Target, a DUF3088 domain-containing protein from Bacteroidota: MIQLFLLNPDFIDPKADKNGTVYYCPDCAIIEGILSYYPELRKELDIVYVDFETPRTGIVALIGEENQGSPVVIISKEETHNVDVSYFTAYGDVLFINSTTLIAKFLSEKYNVGLMHP

Starting nanobody, numbered sequentially along the chain, as is the target: QVQLVESGGGSVQAGGSLRLSCAASGSTSLISIVGWFRQAPGKEREGVAALFILTDFTYYADSVKGRFTVSLDNAKNTVYLQMNSLKPEDTALYYCAASENFFPDYLAPSQYQYWGQGTQVTVSA

Predicted structure:
């Protein structure tokens, strides 16, 4: 199963301000928009929502502490059938993408949904 | 594919100013954050400043806060680092970097997917 990690919205970030302002991740919002346009994708993906705070243990367990950004797609090396993996990053037994542009490209190519306009 | 090219480095005396430029080209529409980093000889690369493209929110390392300002010229796809009141300890190779990903340590190099080649800044006593 291909995993897609997204950040839960409505988080507080003390580095951004001390006023308790509630935020969402703009990069994750782009991917949520794709999922909203093509809801059948939710059946194809193991979508995991993680909290803002580090350590993001589900991500860390798969791709290490240095790669805790979101959104991120993680696939096993055995799930590369019909996928161009030339732009994936290898980590142990998995491959991952942590670029929103490349995640959108992956979804379009793997599942034959619309391509993000340049 | 994003290409980043730094310019504006050079030599100045302590107390002086420099403005670095980071020109971005290629598929830049989804870049969320641009960061400035530096690496002095024998030291690890450290984050200096970050700018969120959509909102113009800025974040600075404590060592440069109040002296450095990061800004964006959307029309030119260029991010600037204005460095004032320069000190010898600011001597380093300065890099710009860009991210299409979100991680709350805005100054962590591992958050950034695209990197320039760097521009040297030398501050003499």
């Amino acid at each position: 199963m291909i995993q897609l990690f997204l950040l839960n919205p409505d988080f507080i970030d003390p580095k951004a301000d001390k006023n308790g302002t509630v935020y969402y991740c703009p990069d994750c919002a782009i991917i949520e928009g794709i999922l909203s346009y093509y809801p059948e994708l939710r059946k194809e993906l193991d979508i995991v929502y993680v909290d803002f705070e580090t350590p993001r243990t589900g991500i860390v367990a798969l791709i290490g502490e240095e790669n805790q950004g979101s959104p991120v797609v993680i696939i096993s090396k055995e799930e590369t059938h019909n996928v161009d993996v030339s732009y994936f990053t290898a980590y142990g037994d998995v491959l991952f993408i942590n670029s929103t542009t490349l995640i959108a490209k992956f979804l379009s190519e793997k599942y034959n949904v619309g391509l993000m306009h340049p | 594919q994003v290409q980043l090219v730094e310019s504006g480095g050079g030599s100045v005396q302590a107390g002086g100013s420099l403005r670095l430029s980071c020109a971005a080209s290629g598929s830049t529409s989804l870049i969320s954050i641009v960061g400035w980093f530096r690496q002095a000889p024998g030291k690890e690369r450290e984050g200096v400043a970050a700018l969120f493209i959509l909102t113009d929110f800025t974040y600075y390392a404590d060592s440069v806060k109040g002296r450095f300002t990061v800004s964006l010229d959307n029309a030119k796809n260029t991010v600037y680092l204005q460095m004032n009141s320069l000190k010898p300890e600011d001597t380093a190779l300065y890099y710009c970097a860009a991210s299409e990903n979100f991680f709350p340590d805005y100054l962590a190099p591992s958050q950034y997917q695209y990197w320039g080649q760097g521009t040297q800044v030398t501050v003499s006593a």

All structures and effects of sequence changes described here are computed predictions, not measurements.

The first candidate makes the swaps Ser29Asp/Phe52Tyr in the nanobody's CDR1 and CDR2 loops, where neither original residue keeps a steady contact with the target. Against the starting design, it wins by a wide margin on predicted affinity and becomes the baseline, the best design so far. Tyr52 rests against target Pro26 and hydrogen-bonds to target Asp27, while the Asp29 backbone bonds to target Thr101. Binder Leu54 and Thr55 also settle onto Pro26. The added hydroxyl plausibly gives the target's carboxylate a partner, though either swap could contribute.

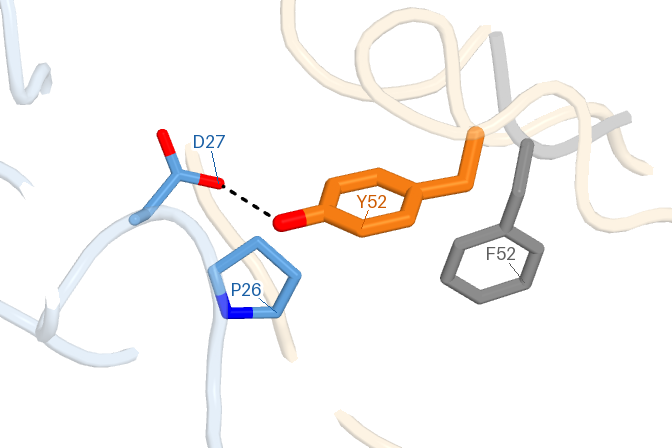
Phe52Tyr beside target Pro26 and Asp27, with the old side chain gray, the new one orange and target residues blue. Dashes in these pictures mark polar contacts in a single prediction; the text goes by what most predictions agree on, which may be fewer bonds.

Tyr59Asp/Asn101Ser changes a CDR2 tyrosine that lies against target Lys15 and a CDR3 asparagine that meets target Gly69 and Asn98. Swapped into the baseline, the pair greatly impairs predicted binding. Ser101 keeps both neighbors, but Asp59 hardly reaches Lys15, and binder Tyr106 loses target Asp13 and Lys15. A short acid may be a poor substitute for a ring alongside lysine, despite its complementary charge.

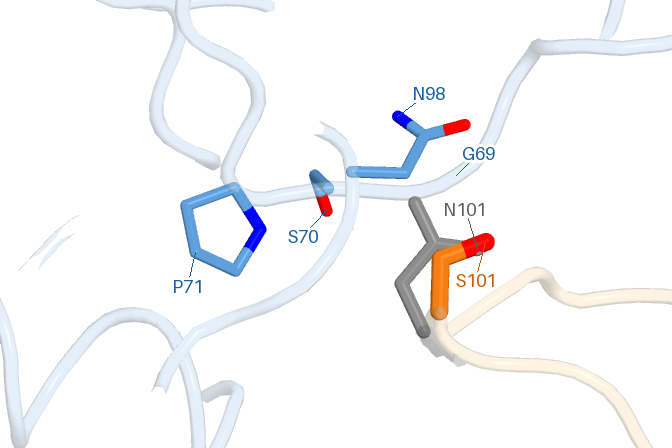
Asn101Ser with target Gly69, Ser70, Pro71 and Asn98.

Leu30Tyr/Pro104Arg replaces a CDR1 leucine touching target Leu102 and a CDR3 proline nestled against target Phe52, Thr54 and Arg56. When it is modeled, the complex is strongly destabilized. No reliable binding arrangement emerges, so the new contacts are unknown. Arginine removes proline's backbone constraint and brings positive charge near Arg56, either of which could hurt.

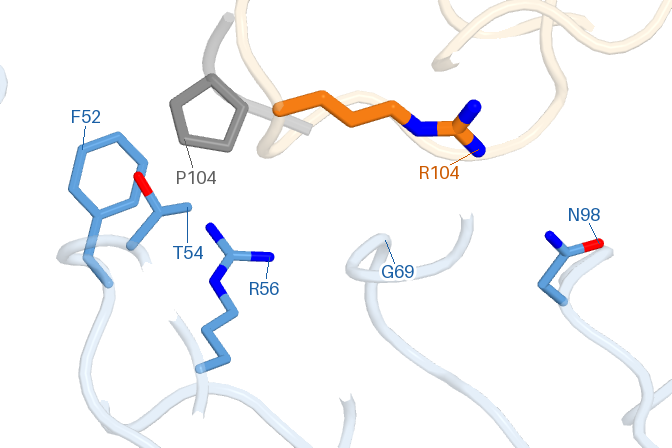
Pro104Arg with target Phe52, Thr54 and Arg56.

Leu54Trp/Thr55Phe alters two CDR2 residues that both lean on target Pro26. Compared with the baseline, it is predicted to reduce affinity sharply. The nanobody cannot be placed with confidence; two adjacent aromatic side chains may be more than this patch can accommodate.

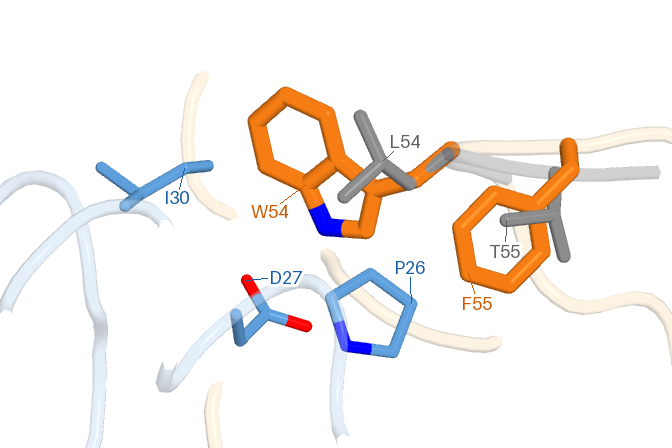
Leu54Trp/Thr55Phe laid onto the baseline's pose, near target Pro26, Asp27 and Ile30.

Leu30Pro/Asn101Asp changes the leucine beside target Leu102 and the asparagine beside target Gly69 and Asn98. Against the baseline, this candidate loses heavily on predicted affinity. Its position on the target is uncertain. Proline could distort CDR1, and aspartate would put a charge near target backbone carbonyls to which it cannot donate hydrogen bonds.

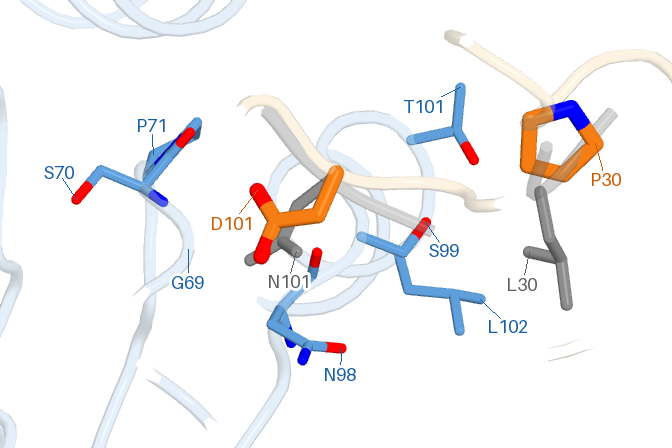
Leu30Pro/Asn101Asp with target Gly69, Pro71, Asn98 and Leu102.

Leu30Ser/Asp105Trp again replaces the partner of target Leu102, along with a CDR3 aspartate that only grazes target Lys15. Introduced into the baseline, the change impairs predicted binding. Trp105 finds target Thr54, while Ser30 makes only faint contact with target Ser99 and Thr101. The tryptophan's contact may not make up for the hydrophobic packing lost at position 30.

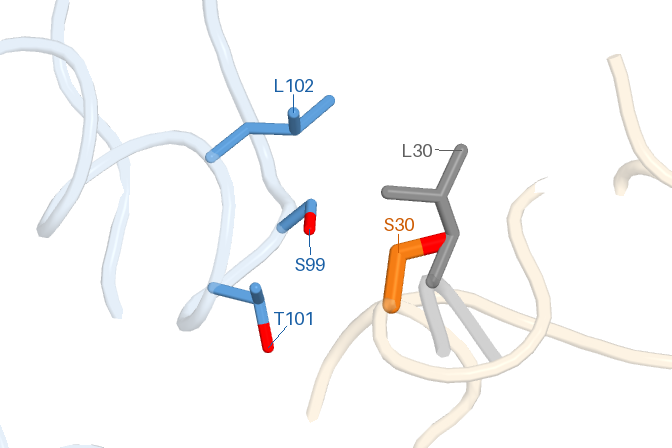
Leu30Ser with target Ser99, Thr101 and Leu102.

Leu30Arg/Leu54Gly exchanges the leucines that touch target Leu102 and Pro26, respectively. The modeled complex is greatly destabilized. There is no dependable structure to read contacts from, but a charge at one nonpolar contact and no side chain at the other probably weaken the hold of both loops.

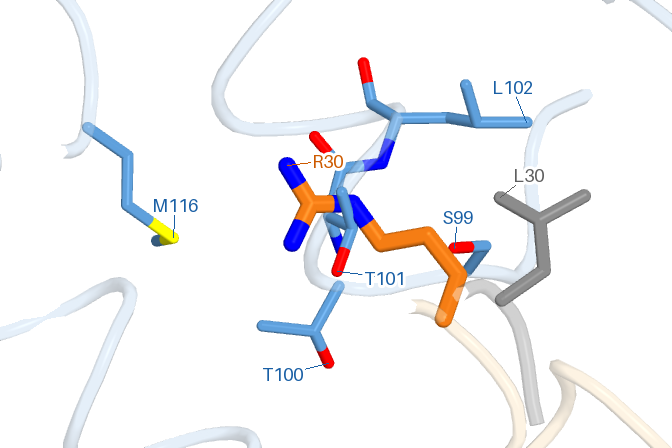
Leu30Arg laid onto the baseline's pose, near target Thr101, Leu102 and Met116.

Leu54Phe/Asp105Tyr puts rings in place of the leucine on target Pro26 and the aspartate at the edge of target Lys15. Relative to the baseline, it is predicted to lower affinity substantially. The binding geometry is unresolved, leaving no contacts to explain the result. Crowding at position 54 is one possibility, as with tryptophan.

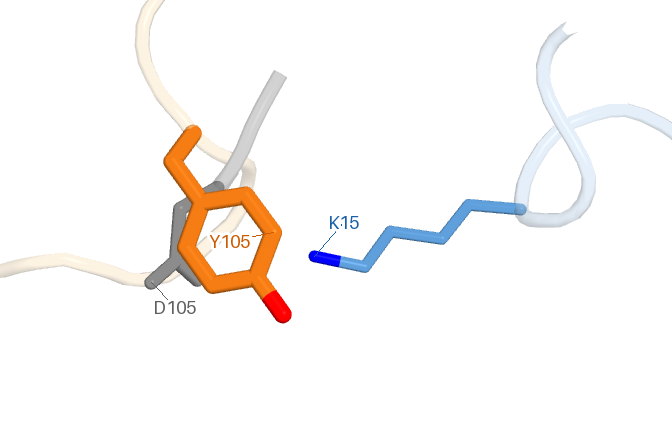
Asp105Tyr laid onto the baseline's pose, near target Lys15.

Leu30Ile/Glu100Leu changes the leucine on target Leu102 and a CDR3 glutamate that only brushes target Asn98 and Ser99. Against the baseline, the candidate wins decisively on predicted affinity, and both swaps are carried forward. Ile30 retains Leu102, and Leu100 fits against Asn98 and Ser99. Binder Tyr52 also engages target Asp27 more closely. Leucine may cover this uncharged surface without the cost of stripping water from a carboxylate, although its effect is not separated from that of Ile30.

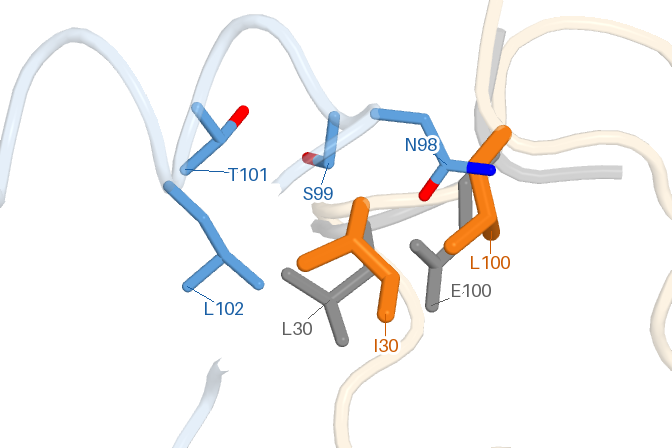
Leu30Ile/Glu100Leu with target Asn98, Ser99, Thr101 and Leu102.

Thr28Val/Ser99Leu alters binder residues in CDR1 and CDR3 that have no lasting contact with the target. Swapped into the baseline, the pair boosts predicted binding and is kept. Neither new residue steadily touches the target either, though binder Phe103 now reaches target Arg56. Direct contacts do not explain the gain; the swaps may help set the shape of the loops.

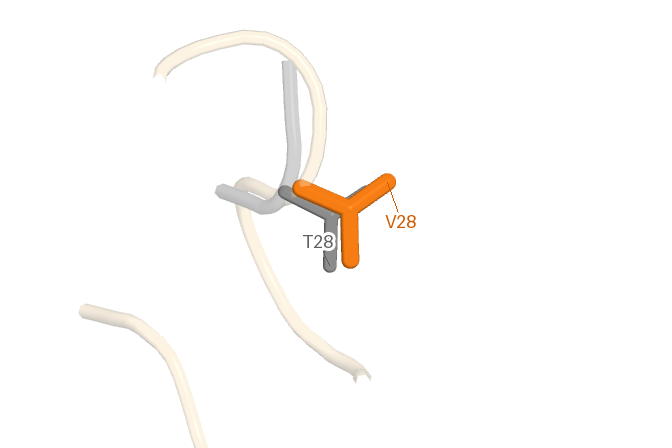
Thr28Val, with no target residue close enough to be drawn.

Tyr59Trp/Tyr106Phe changes two tyrosines lying against target Lys15, of which Tyr106, in CDR3, also hydrogen-bonds to target Asp13. When this candidate is modeled, the complex is destabilized. Trp59 stays on Lys15, but Phe106 merely skims Asp13. Loss of the hydroxyl's bond is a likely cause, and a new salt bridge from binder Asp105 to Lys15 appears not to compensate.

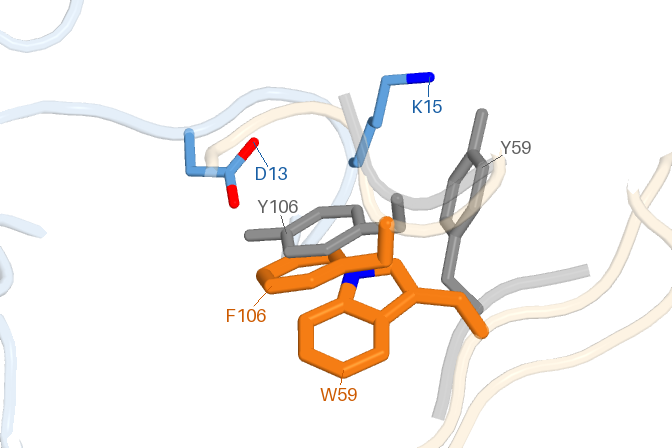
Tyr59Trp/Tyr106Phe with target Asp13 and Lys15.

Leu54His/Phe102Gly replaces the leucine on target Pro26 and Asp27 and a CDR3 ring seated among target Leu7, Phe11 and Cys25. Compared with the baseline, it is predicted to reduce affinity severely. Gly102 keeps the backbone hydrogen bond to target Ser70 and adds one to target Arg56, while His54 scarcely meets Asp27. Leaving the hydrophobic cluster uncovered is probably costly, and looser CDR2 packing may add to the loss.

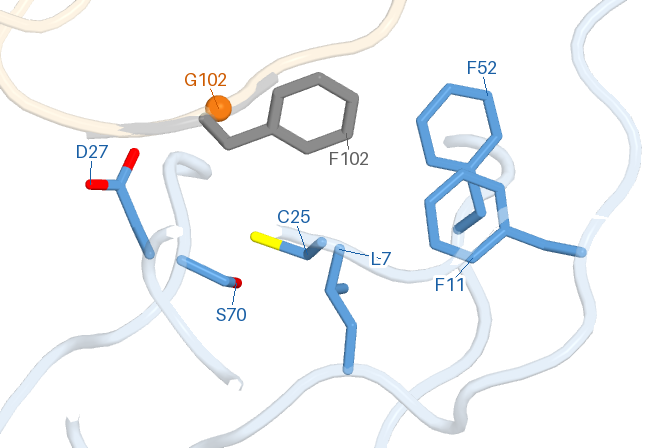
Phe102Gly with target Leu7, Phe11, Cys25 and Ser70.

In Asp29Glu/Asn101Leu, the outgoing aspartate bonds through its backbone to target Thr101, and the asparagine, in the current baseline, bonds to the backbone of target Gly69, Pro71 and Asn98. The candidate falls far behind the baseline on predicted affinity. Glu29 preserves its bond, whereas Leu101 touches the surrounding residues without hydrogen-bonding to any. This suggests that filling the site is not enough, because the target's backbone groups need a polar partner.

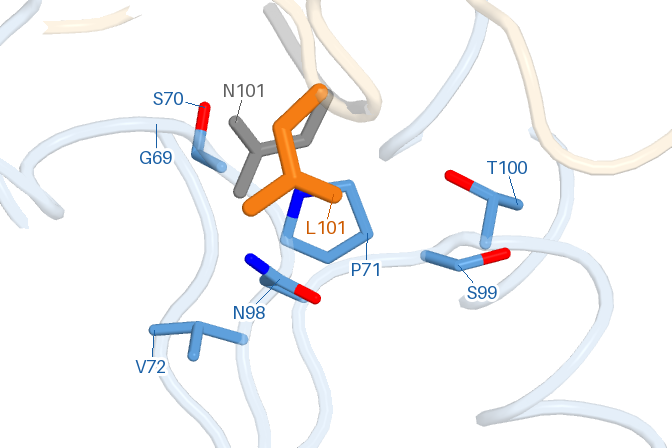
Asn101Leu with target Gly69, Ser70, Pro71, Asn98 and Ser99.

Thr55Tyr/Gln111His changes the threonine on target Pro26 and a CDR3 glutamine that lies along target Glu66 and bonds to the backbone of target Glu65 and Gln68. Placed in the baseline, the swaps badly impair predicted binding. His111 lacks the Gln68 bond, and although Tyr55 still meets Pro26, binder Leu54 no longer does. Histidine may be unable to span both backbone sites, and tyrosine may displace its neighbor.

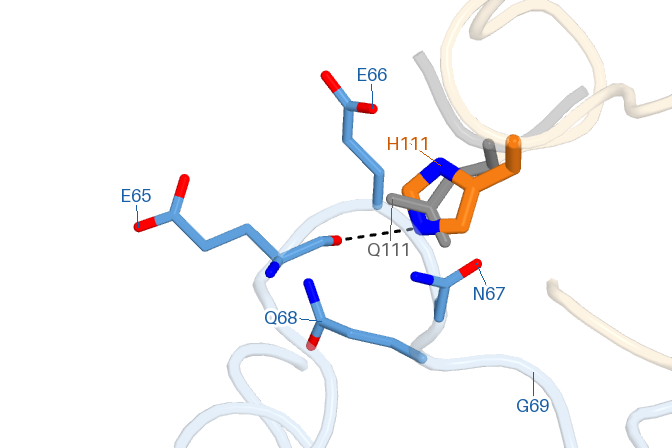
Gln111His with target Glu65, Glu66 and Gln68.

Leu100Glu/Gln111Asn restores glutamate where leucine covers target Asn98 and Ser99, and shortens the amide bridging target Glu65 and Gln68. In the model, the complex becomes much less stable. Glu100 keeps the leucine's neighbors, but Asn111 makes neither backbone bond. The shorter reach is a plausible cause, as is the return of charge at position 100.

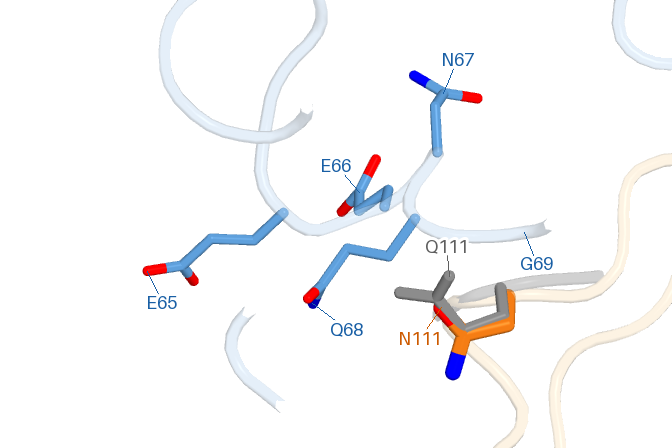
Gln111Asn with target Glu65, Glu66 and Gln68.

Tyr59Phe/Tyr106Thr revisits the tyrosines on target Lys15, including the one bonded to target Asp13. Compared with the baseline, it is expected to reduce affinity greatly. Phe59 shifts to target Ala16, and Thr106 has no steady partner. Threonine carries a hydroxyl but probably cannot deliver it to Asp13 without the length of the ring.

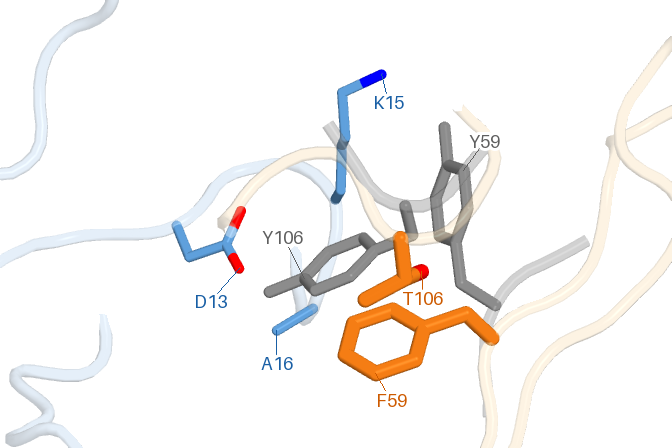
Tyr59Phe/Tyr106Thr with target Asp13, Lys15 and Ala16.

Leu100Glu/Phe103Leu changes the leucine on target Asn98 and Ser99 and a CDR3 ring spanning target Thr54, Arg56, Gln68 and Gly69. Against the baseline, it loses by a large margin on predicted affinity. Leu103 holds only Gln68 and Gly69, and Glu100 only Ser99. Leucine seems too small to join the two target loops, though the glutamate may share responsibility.

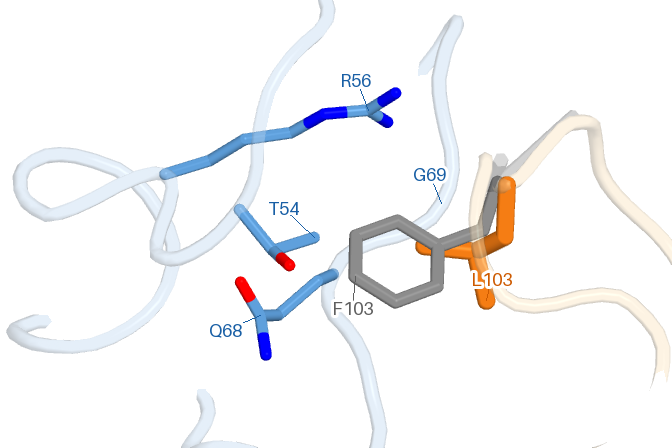
Phe103Leu with target Thr54, Arg56, Gln68 and Gly69.

Phe102Ser/Gln111Ser replaces the ring among target Leu7, Phe11 and Cys25 and the glutamine bonded to target Glu65 and Gln68. Swapped into the baseline, the pair strongly impairs predicted binding. Ser102 retains just the backbone bond to target Ser70, and Ser111 only grazes target Glu66. Serine likely offers too little nonpolar surface at one site and too little reach at the other.

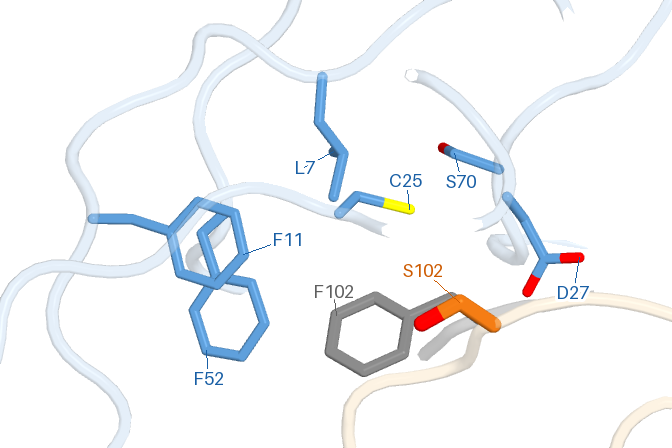
Phe102Ser with target Leu7, Phe11, Cys25 and Ser70.

The best design overall carries Thr28Val/Ser29Asp/Leu30Ile/Phe52Tyr/Ser99Leu/Glu100Leu and is predicted to bind far better than the starting nanobody, with a confidently modeled interface.

Final sequence: QVQLVESGGGSVQAGGSLRLSCAASGSVDIISIVGWFRQAPGKEREGVAALYILTDFTYYADSVKGRFTVSLDNAKNTVYLQMNSLKPEDTALYYCAALLNFFPDYLAPSQYQYWGQGTQVTVSA

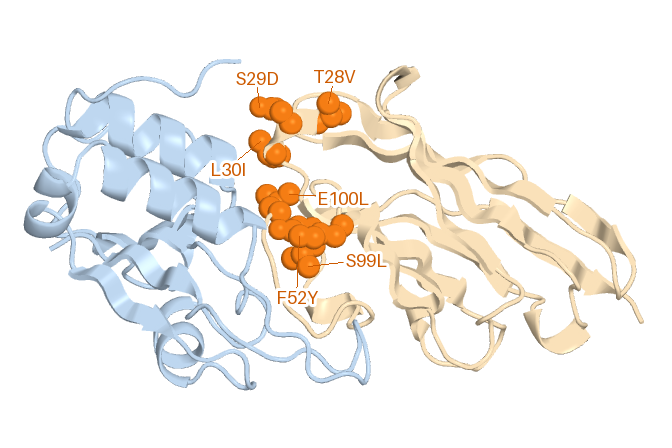
The whole final complex, with the target pale blue, the binder pale orange and side chains that differ from the start as orange spheres.

For this target, the predictions favor a CDR3 that combines nonpolar packing with well-placed hydrogen bonds. Binder Phe102 covers target Leu7, Phe11 and Cys25, binder Phe103 spans two target loops, and binder Pro104 rests on target Phe52. Leucine is preferred to glutamate at binder position 100. The amides of binder Asn101 and Gln111 appear to be the right length to bond to the target's backbone, and binder Tyr106 supplies both a ring for target Lys15 and a hydroxyl for target Asp13.

In the other binder loops, the predictions favor Tyr52 facing target Asp27, the moderately sized Leu54 and Thr55 on target Pro26, Tyr59 along target Lys15, and a branched aliphatic residue at position 30 against target Leu102. Binder Val28 and Leu99 seem to help indirectly as a pair. The predictions disfavor shrinking the CDR3 rings, replacing the two amides, dropping the Tyr106 hydroxyl, putting rings at 54 or 55, and placing arginine at 30 or 104. Since every candidate changes two residues, each single-position preference remains an inference.